# Designing a minibinder for an Alkalimonas response regulator

The target is a response regulator receiver domain-containing protein from Alkalimonas, possibly just one domain of it.

Target sequence: MTTARVLLLDDDSYMLNAYQRMLRAAPYPCHFEQSCSQARQFLAEHPTELLLIDYLMPEQNGLDFCKGQSAWAMATRCYLLSGMETTSEMQQAVTQGLIQGILTKPITKAELLAFLHQQLS

Starting binder sequence: GHRIDREVRRLMEEFLREIEDEDIRMLARAMLLRALREYPISVQKEFFERFVRLYREHLPEGALEALRRLMAIRERAAASGGESYLSALRRQ

All structures and binding outcomes here are predictions from a modelled interface, not measurements.

1. Q: What does Arg34Ile do? In the binder's second helix, Arg34 forms salt bridges with the target's Asp10, Asp11, Asp12 and Asp54, hydrogen bonds to its Leu56 backbone and lies near its Lys105.

A: Predicted affinity falls, and the model cannot place the mutant reliably. Isoleucine has no charge and no side-chain hydrogen bond donor, so it probably leaves this acidic cluster without a partner.

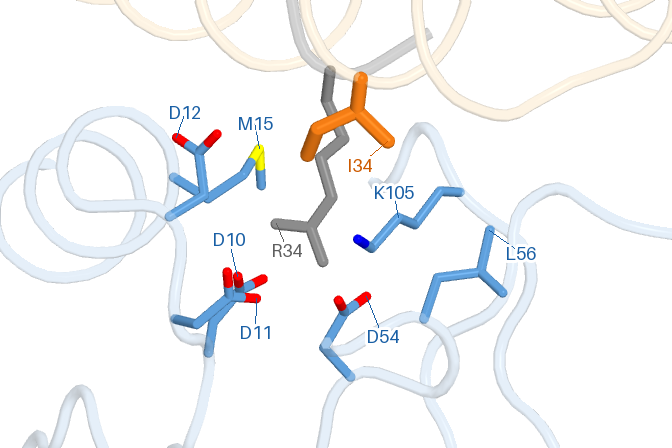
Arg34Ile by the target's Asp10, Asp11, Asp12 and Asp54, with the old side chain gray, the new one orange and target residues blue. These views use one predicted model apiece and draw its polar contacts as dashes; the text counts only contacts that most of the models share.

2. Q: How does Glu22Asp fare? The binder's Glu22, also in the second helix, makes a salt bridge with the target's Arg21.

A: The modelled interface holds steady, and the starting design stays. The shorter aspartate only grazes Arg21. That salt bridge seems dispensable, perhaps because the binder's Asp23 pairs with the same arginine.

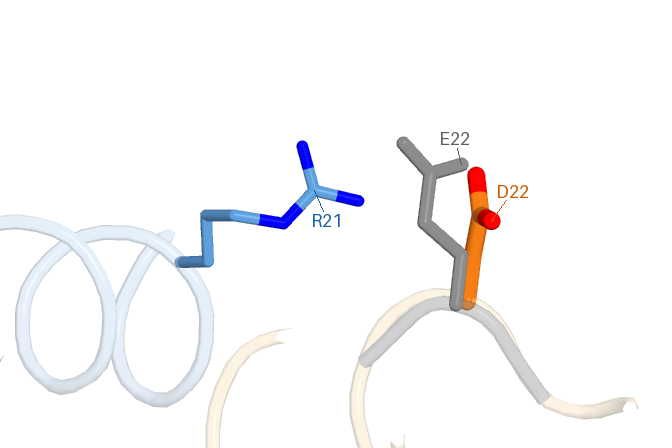
Glu22Asp beside the target's Arg21.

3. Q: What happens when Arg34Ile is combined with Phe51Tyr? The binder's Arg34 faces the aspartate cluster, while Phe51, in its third helix, rests on the target's Pro106.

A: This mutant is less likely to bind, by the model, and has no dependable placement. Arg34Ile was a setback alone, so the result says little about the added hydroxyl at position 51.

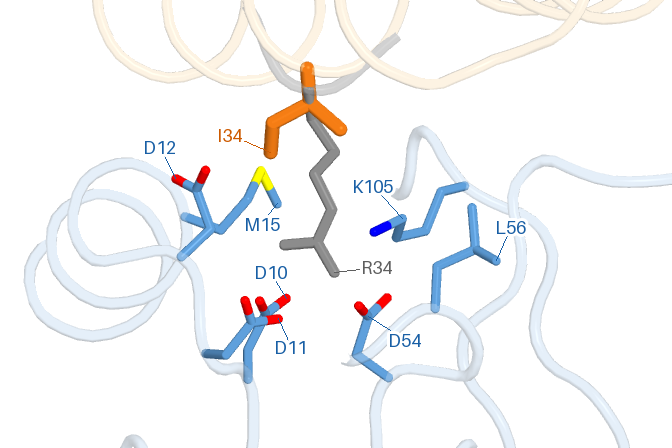
Arg34Ile with the target's Asp10, Asp11, Asp12, Asp54 and Leu56.

4. Q: What about Glu38Leu with Tyr39Ala? The binder's Glu38 sits near the like-charged target Asp11, and Tyr39, in the following loop, lies against the target's Leu56 and Gly83.

A: The modelled interface deteriorates, leaving the binder's position uncertain. Losing the ring's packing may outweigh any relief from charge repulsion, though the two replacements cannot be separated here.

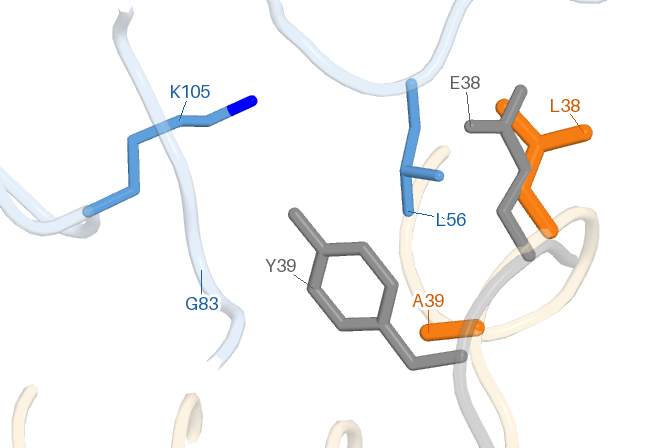
Tyr39Ala and Glu38Leu near the target's Leu56, Gly83 and Lys105.

5. Q: How does the third helix respond to Leu54Phe? The binder's Leu54 leans on the target's Thr108.

A: Predicted affinity decreases, and no trustworthy arrangement of the complex emerges. Both side chains are hydrophobic, so shape is the likely issue: a larger, rigid ring may not fit where leucine does.

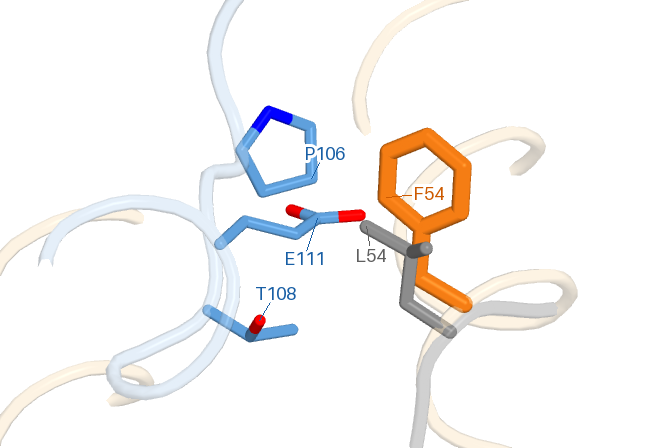
Leu54Phe near the target's Pro106, Thr108 and Glu111.

6. Q: What comes of Phe47Leu? Phe47, in the binder's third helix, covers the target's Lys105 and Pro106.

A: Predicted affinity is essentially unchanged, and the replacement is not kept. Leucine touches the target's Gly83 instead, which suggests that this position can manage without an aromatic ring.

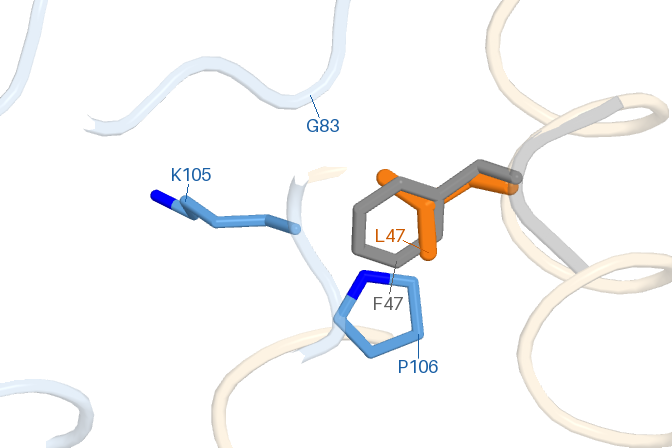
Phe47Leu with the target's Gly83, Lys105 and Pro106.

7. Q: What is the effect of Met26Ala plus Phe51Lys? The binder's Met26 lies along the target's Arg21, and its Phe51 sits on the target's Pro106.

A: The pair is predicted to diminish binding, and the model finds no convincing way to dock it. Alanine offers less surface, while lysine brings a charge to a nonpolar contact. Either could be responsible.

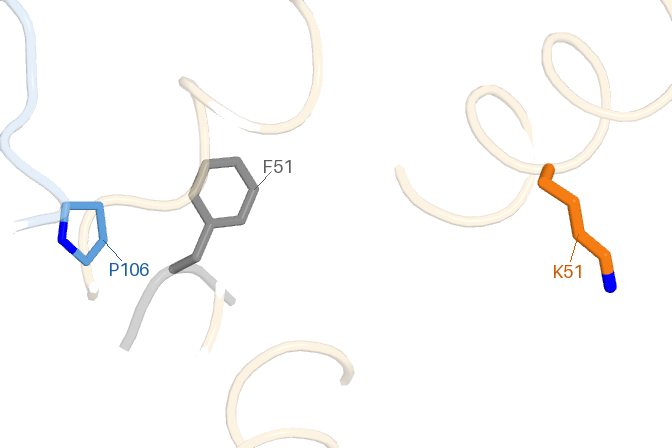
Phe51Lys by the target's Pro106, with the mutant laid onto the earlier design's pose.

8. Q: Where does Asp23Trp lead? From the binder's second helix, Asp23 makes salt bridges with the target's Arg21 and Arg24.

A: By the model, the mutant is less likely to bind, and its placement is unreliable. The arginines probably favor a small, negatively charged partner over a bulky neutral ring.

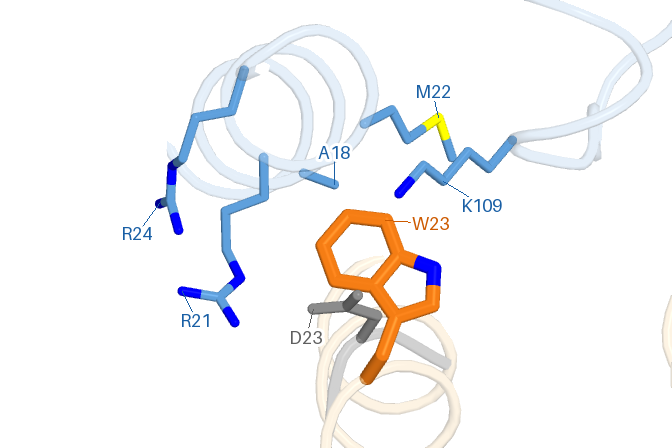
Asp23Trp near the target's Arg21, Met22 and Arg24.

9. Q: And Glu22Asp together with Asp23Phe? Both original binder residues pair with the target's Arg21, and Asp23 also reaches its Arg24.

A: Predicted affinity falls, with no well-defined bound position. Glu22Asp was neutral alone, so suspicion rests on Asp23Phe, which, like the tryptophan, removes the charge facing the arginines.

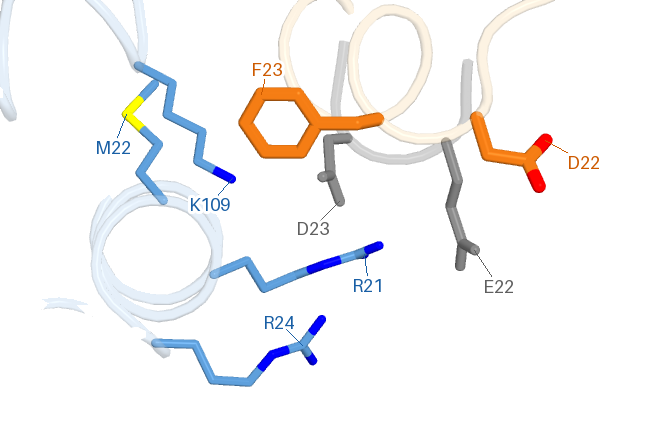
Asp23Phe and Glu22Asp by the target's Arg21 and Arg24.

10. Q: What does Leu27Tyr change? Leu27, in the binder's second helix, contacts the target's Met22.

A: The modelled interface improves greatly, making this the best design so far. Tyrosine keeps the Met22 contact, reaches the target's Ala18 and Pro106, and hydrogen bonds to its Ile107 backbone. The ring appears to span the space between a target helix and loop, with the hydroxyl anchoring its tip. The gain comes even though the binder's Arg37 loses a salt bridge with the target's Asp12.

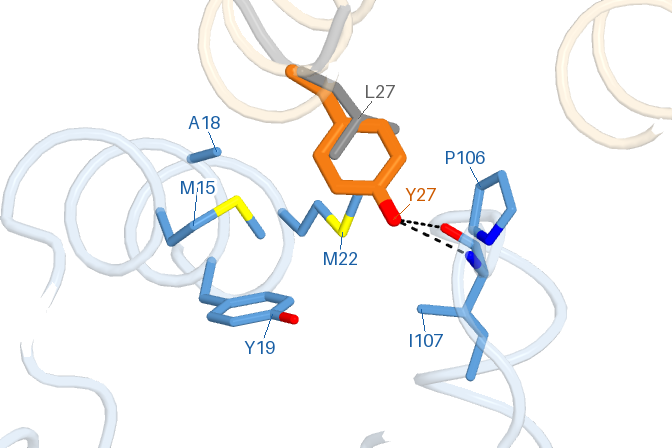
Leu27Tyr among the target's Ala18, Met22, Pro106 and Ile107.

11. Q: With Tyr27 in place, what does Ala30Trp do? The binder's Ala30, about a helical turn further on, sits against the target's Tyr14 and Met15.

A: Predicted affinity drops sharply, and the model cannot settle on a placement. If a methyl group already reaches the target here, there is probably no room for tryptophan, which would force the helices apart.

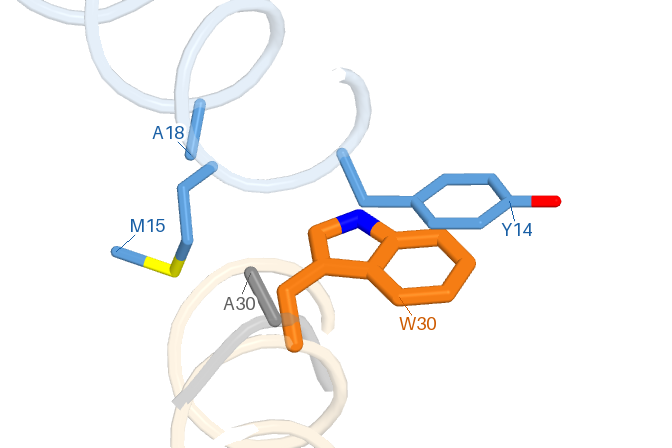
Ala30Trp facing the target's Tyr14, Met15 and Ala18.

12. Q: How does Met26Val turn out? Met26, in the binder's second helix, rests against the target's Arg21.

A: It is predicted to boost binding and joins Tyr27 in the best design so far. Valine touches the target's Ala18 as well as Arg21, and the binder's Glu22 now also nestles against Arg21. A compact, branched side chain may fit this spot more snugly than flexible methionine while offering more surface than alanine.

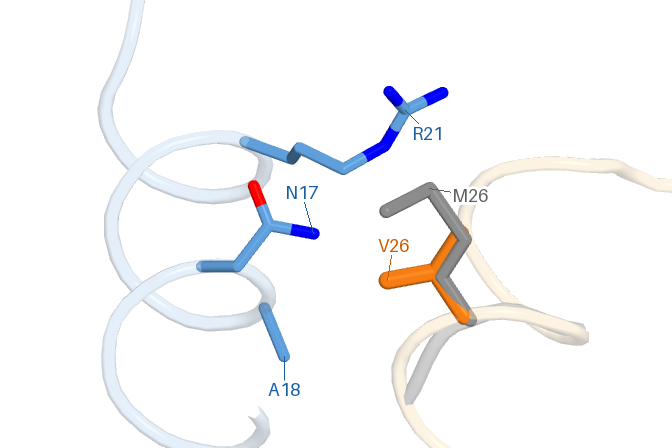
Met26Val with the target's Asn17, Ala18 and Arg21.

13. Q: What follows from Arg9Glu with Tyr27Leu? Arg9, in the binder's first helix, has no lasting target contact. Its Tyr27 touches the target's Ala18, Met22, Pro106 and Ile107 and hydrogen bonds to the Ile107 backbone.

A: Predicted affinity decreases. Glu9 also stays clear of the target, while Leu27 retains only Ala18 and Met22. Since this reverses the Leu27Tyr gain, the lost connection to the target's loop is the likely cause.

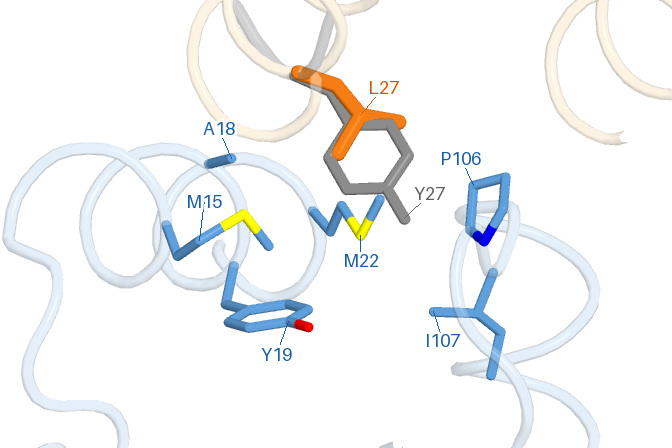
Tyr27Leu among the target's Ala18, Met22, Pro106 and Ile107.

14. Q: What does Tyr39Asn do to the binder's loop contact? Tyr39 lies on the target's Leu56 and Gly83.

A: The modelled interface deteriorates. Asparagine makes no persistent contact with the target and is probably too short and polar to cover this patch. That fits the earlier mutant carrying Tyr39Ala, which also lacked the ring.

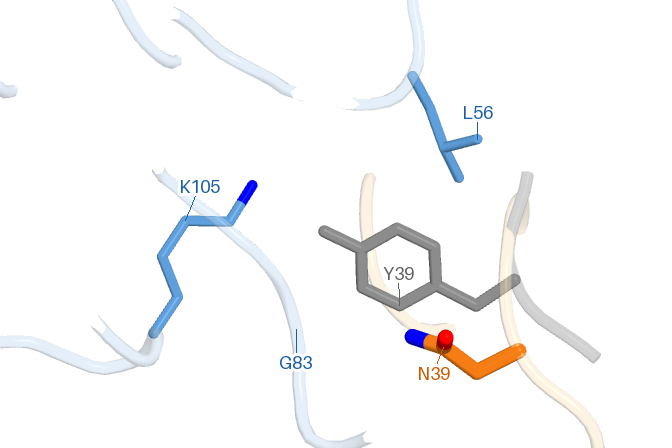
Tyr39Asn near the target's Leu56, Gly83 and Lys105.

15. Q: How do Tyr27Met and Met31Val fare together? The binder's Tyr27 reaches from the target's Ala18 and Met22 to Pro106 and Ile107, and Met31, a turn away, contacts the target's Met15 and Pro106.

A: The model rates this mutant less likely to bind. Met27 touches the target's Ala18, Tyr19 and Met22 but loses the loop and its hydrogen bond, while Val31 only brushes Met15 and Pro106. Both replacements loosen contact with that loop, so both may contribute.

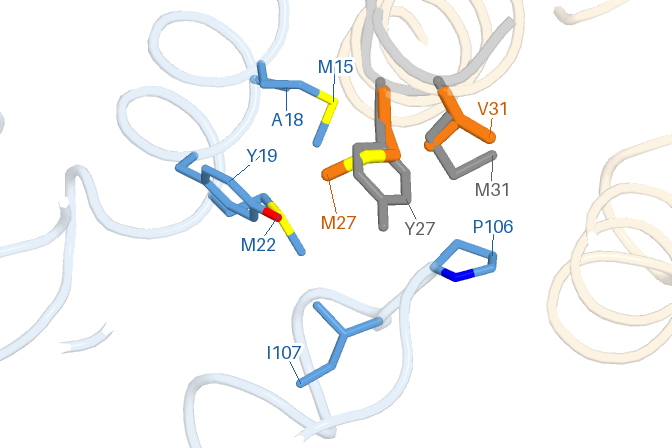
Tyr27Met and Met31Val with the target's Met15, Ala18, Tyr19, Met22 and Pro106.

16. Q: What happens with Glu38Asp and Phe47Leu? The binder's Glu38 now just skims the target's Leu56, and its Phe47 contacts the target's Gly83, Lys105 and Pro106.

A: Predicted affinity rises, and both replacements enter the best design so far. Asp38 still only skims Leu56, and Leu47 keeps just Gly83, so the contacts do not explain the gain. Phe47Leu was neutral in the starting design and Glu38Asp is untested alone, so neither can take the credit.

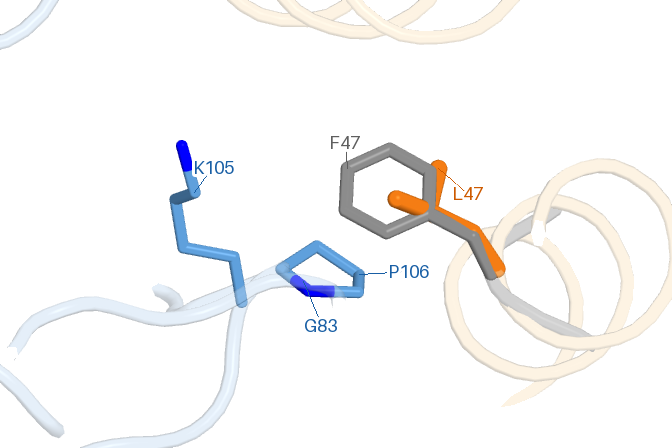
Phe47Leu beside the target's Gly83, Lys105 and Pro106.

17. Q: What is the result of Leu33Arg? Leu33, in the binder's second helix, leans against the target's Tyr14.

A: Predicted affinity stays about level, so leucine remains. Arginine preserves the Tyr14 contact and adds a salt bridge with the target's Asp12. That may be worth little because the binder's Arg34 already pairs with Asp12.

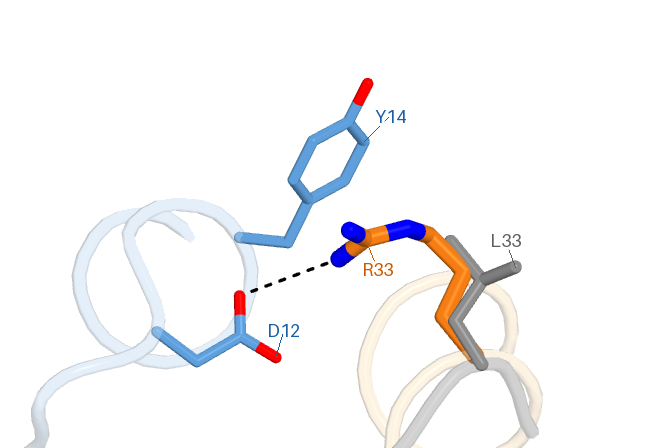
Leu33Arg with the target's Asp12 and Tyr14.

18. Q: What does Ile41Val do? Ile41, in the binder's third helix, has no consistent contact with the target.

A: The modelled interface is much the same, and the replacement is not carried forward. Valine does not engage the target either, so trimming one carbon here presumably changes little.

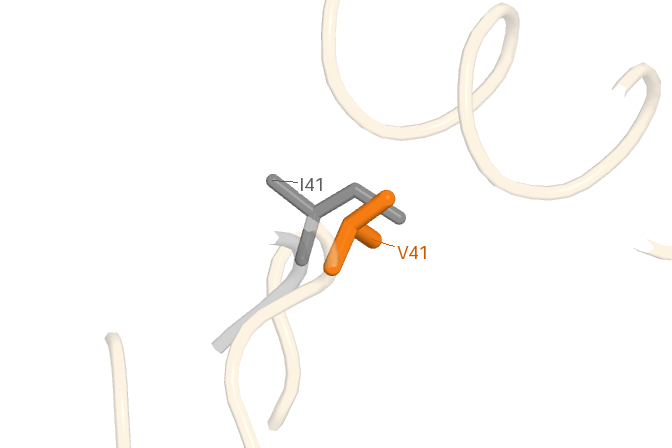
Ile41Val, with no target residue close enough to be drawn.

The best design overall is mutant 16, which carries Met26Val, Leu27Tyr, Glu38Asp and Phe47Leu. Its predicted affinity is far higher than that of the starting design, and its interface is modelled with confidence.

Final binder sequence: GHRIDREVRRLMEEFLREIEDEDIRVYARAMLLRALRDYPISVQKELFERFVRLYREHLPEGALEALRRLMAIRERAAASGGESYLSALRRQ

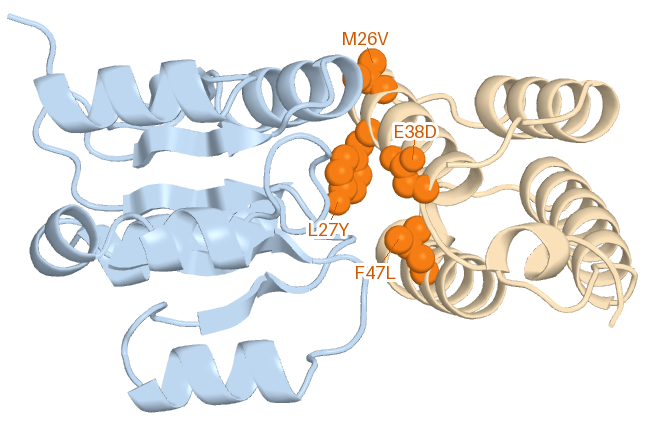
The whole final complex, with the target pale blue, the binder pale orange and the side chains that differ from the start as orange spheres.

So what does this target want from a binder? The predictions favor a closely fitted nonpolar center flanked by complementary charges. At the center, they favor tyrosine at binder position 27, long enough to reach the target's Pro106 and hydrogen bond to its Ile107 backbone. Around it, they favor compact valine at 26 and small alanine at 30, against the target's helix. On the flanks, they favor the binder's Arg34 facing the target's Asp11, Asp12 and Asp54, and its Asp23 facing the target's Arg21 and Arg24.

Further out, the model prefers tyrosine at binder position 39, over the target's Leu56 and Gly83, and leucine at 54, against its Thr108. The binder's Met31 and Phe51 both contact the target's Pro106 and look worth keeping, though neither was changed alone. Asp38 and Leu47 are favored as a pair, while binder positions 22, 33 and 41 tolerate the replacements tried.

The predictions argue against large rings at binder positions 23, 30 and 54, removing the charge at 23 or 34, and giving up the tyrosine at 27 or 39.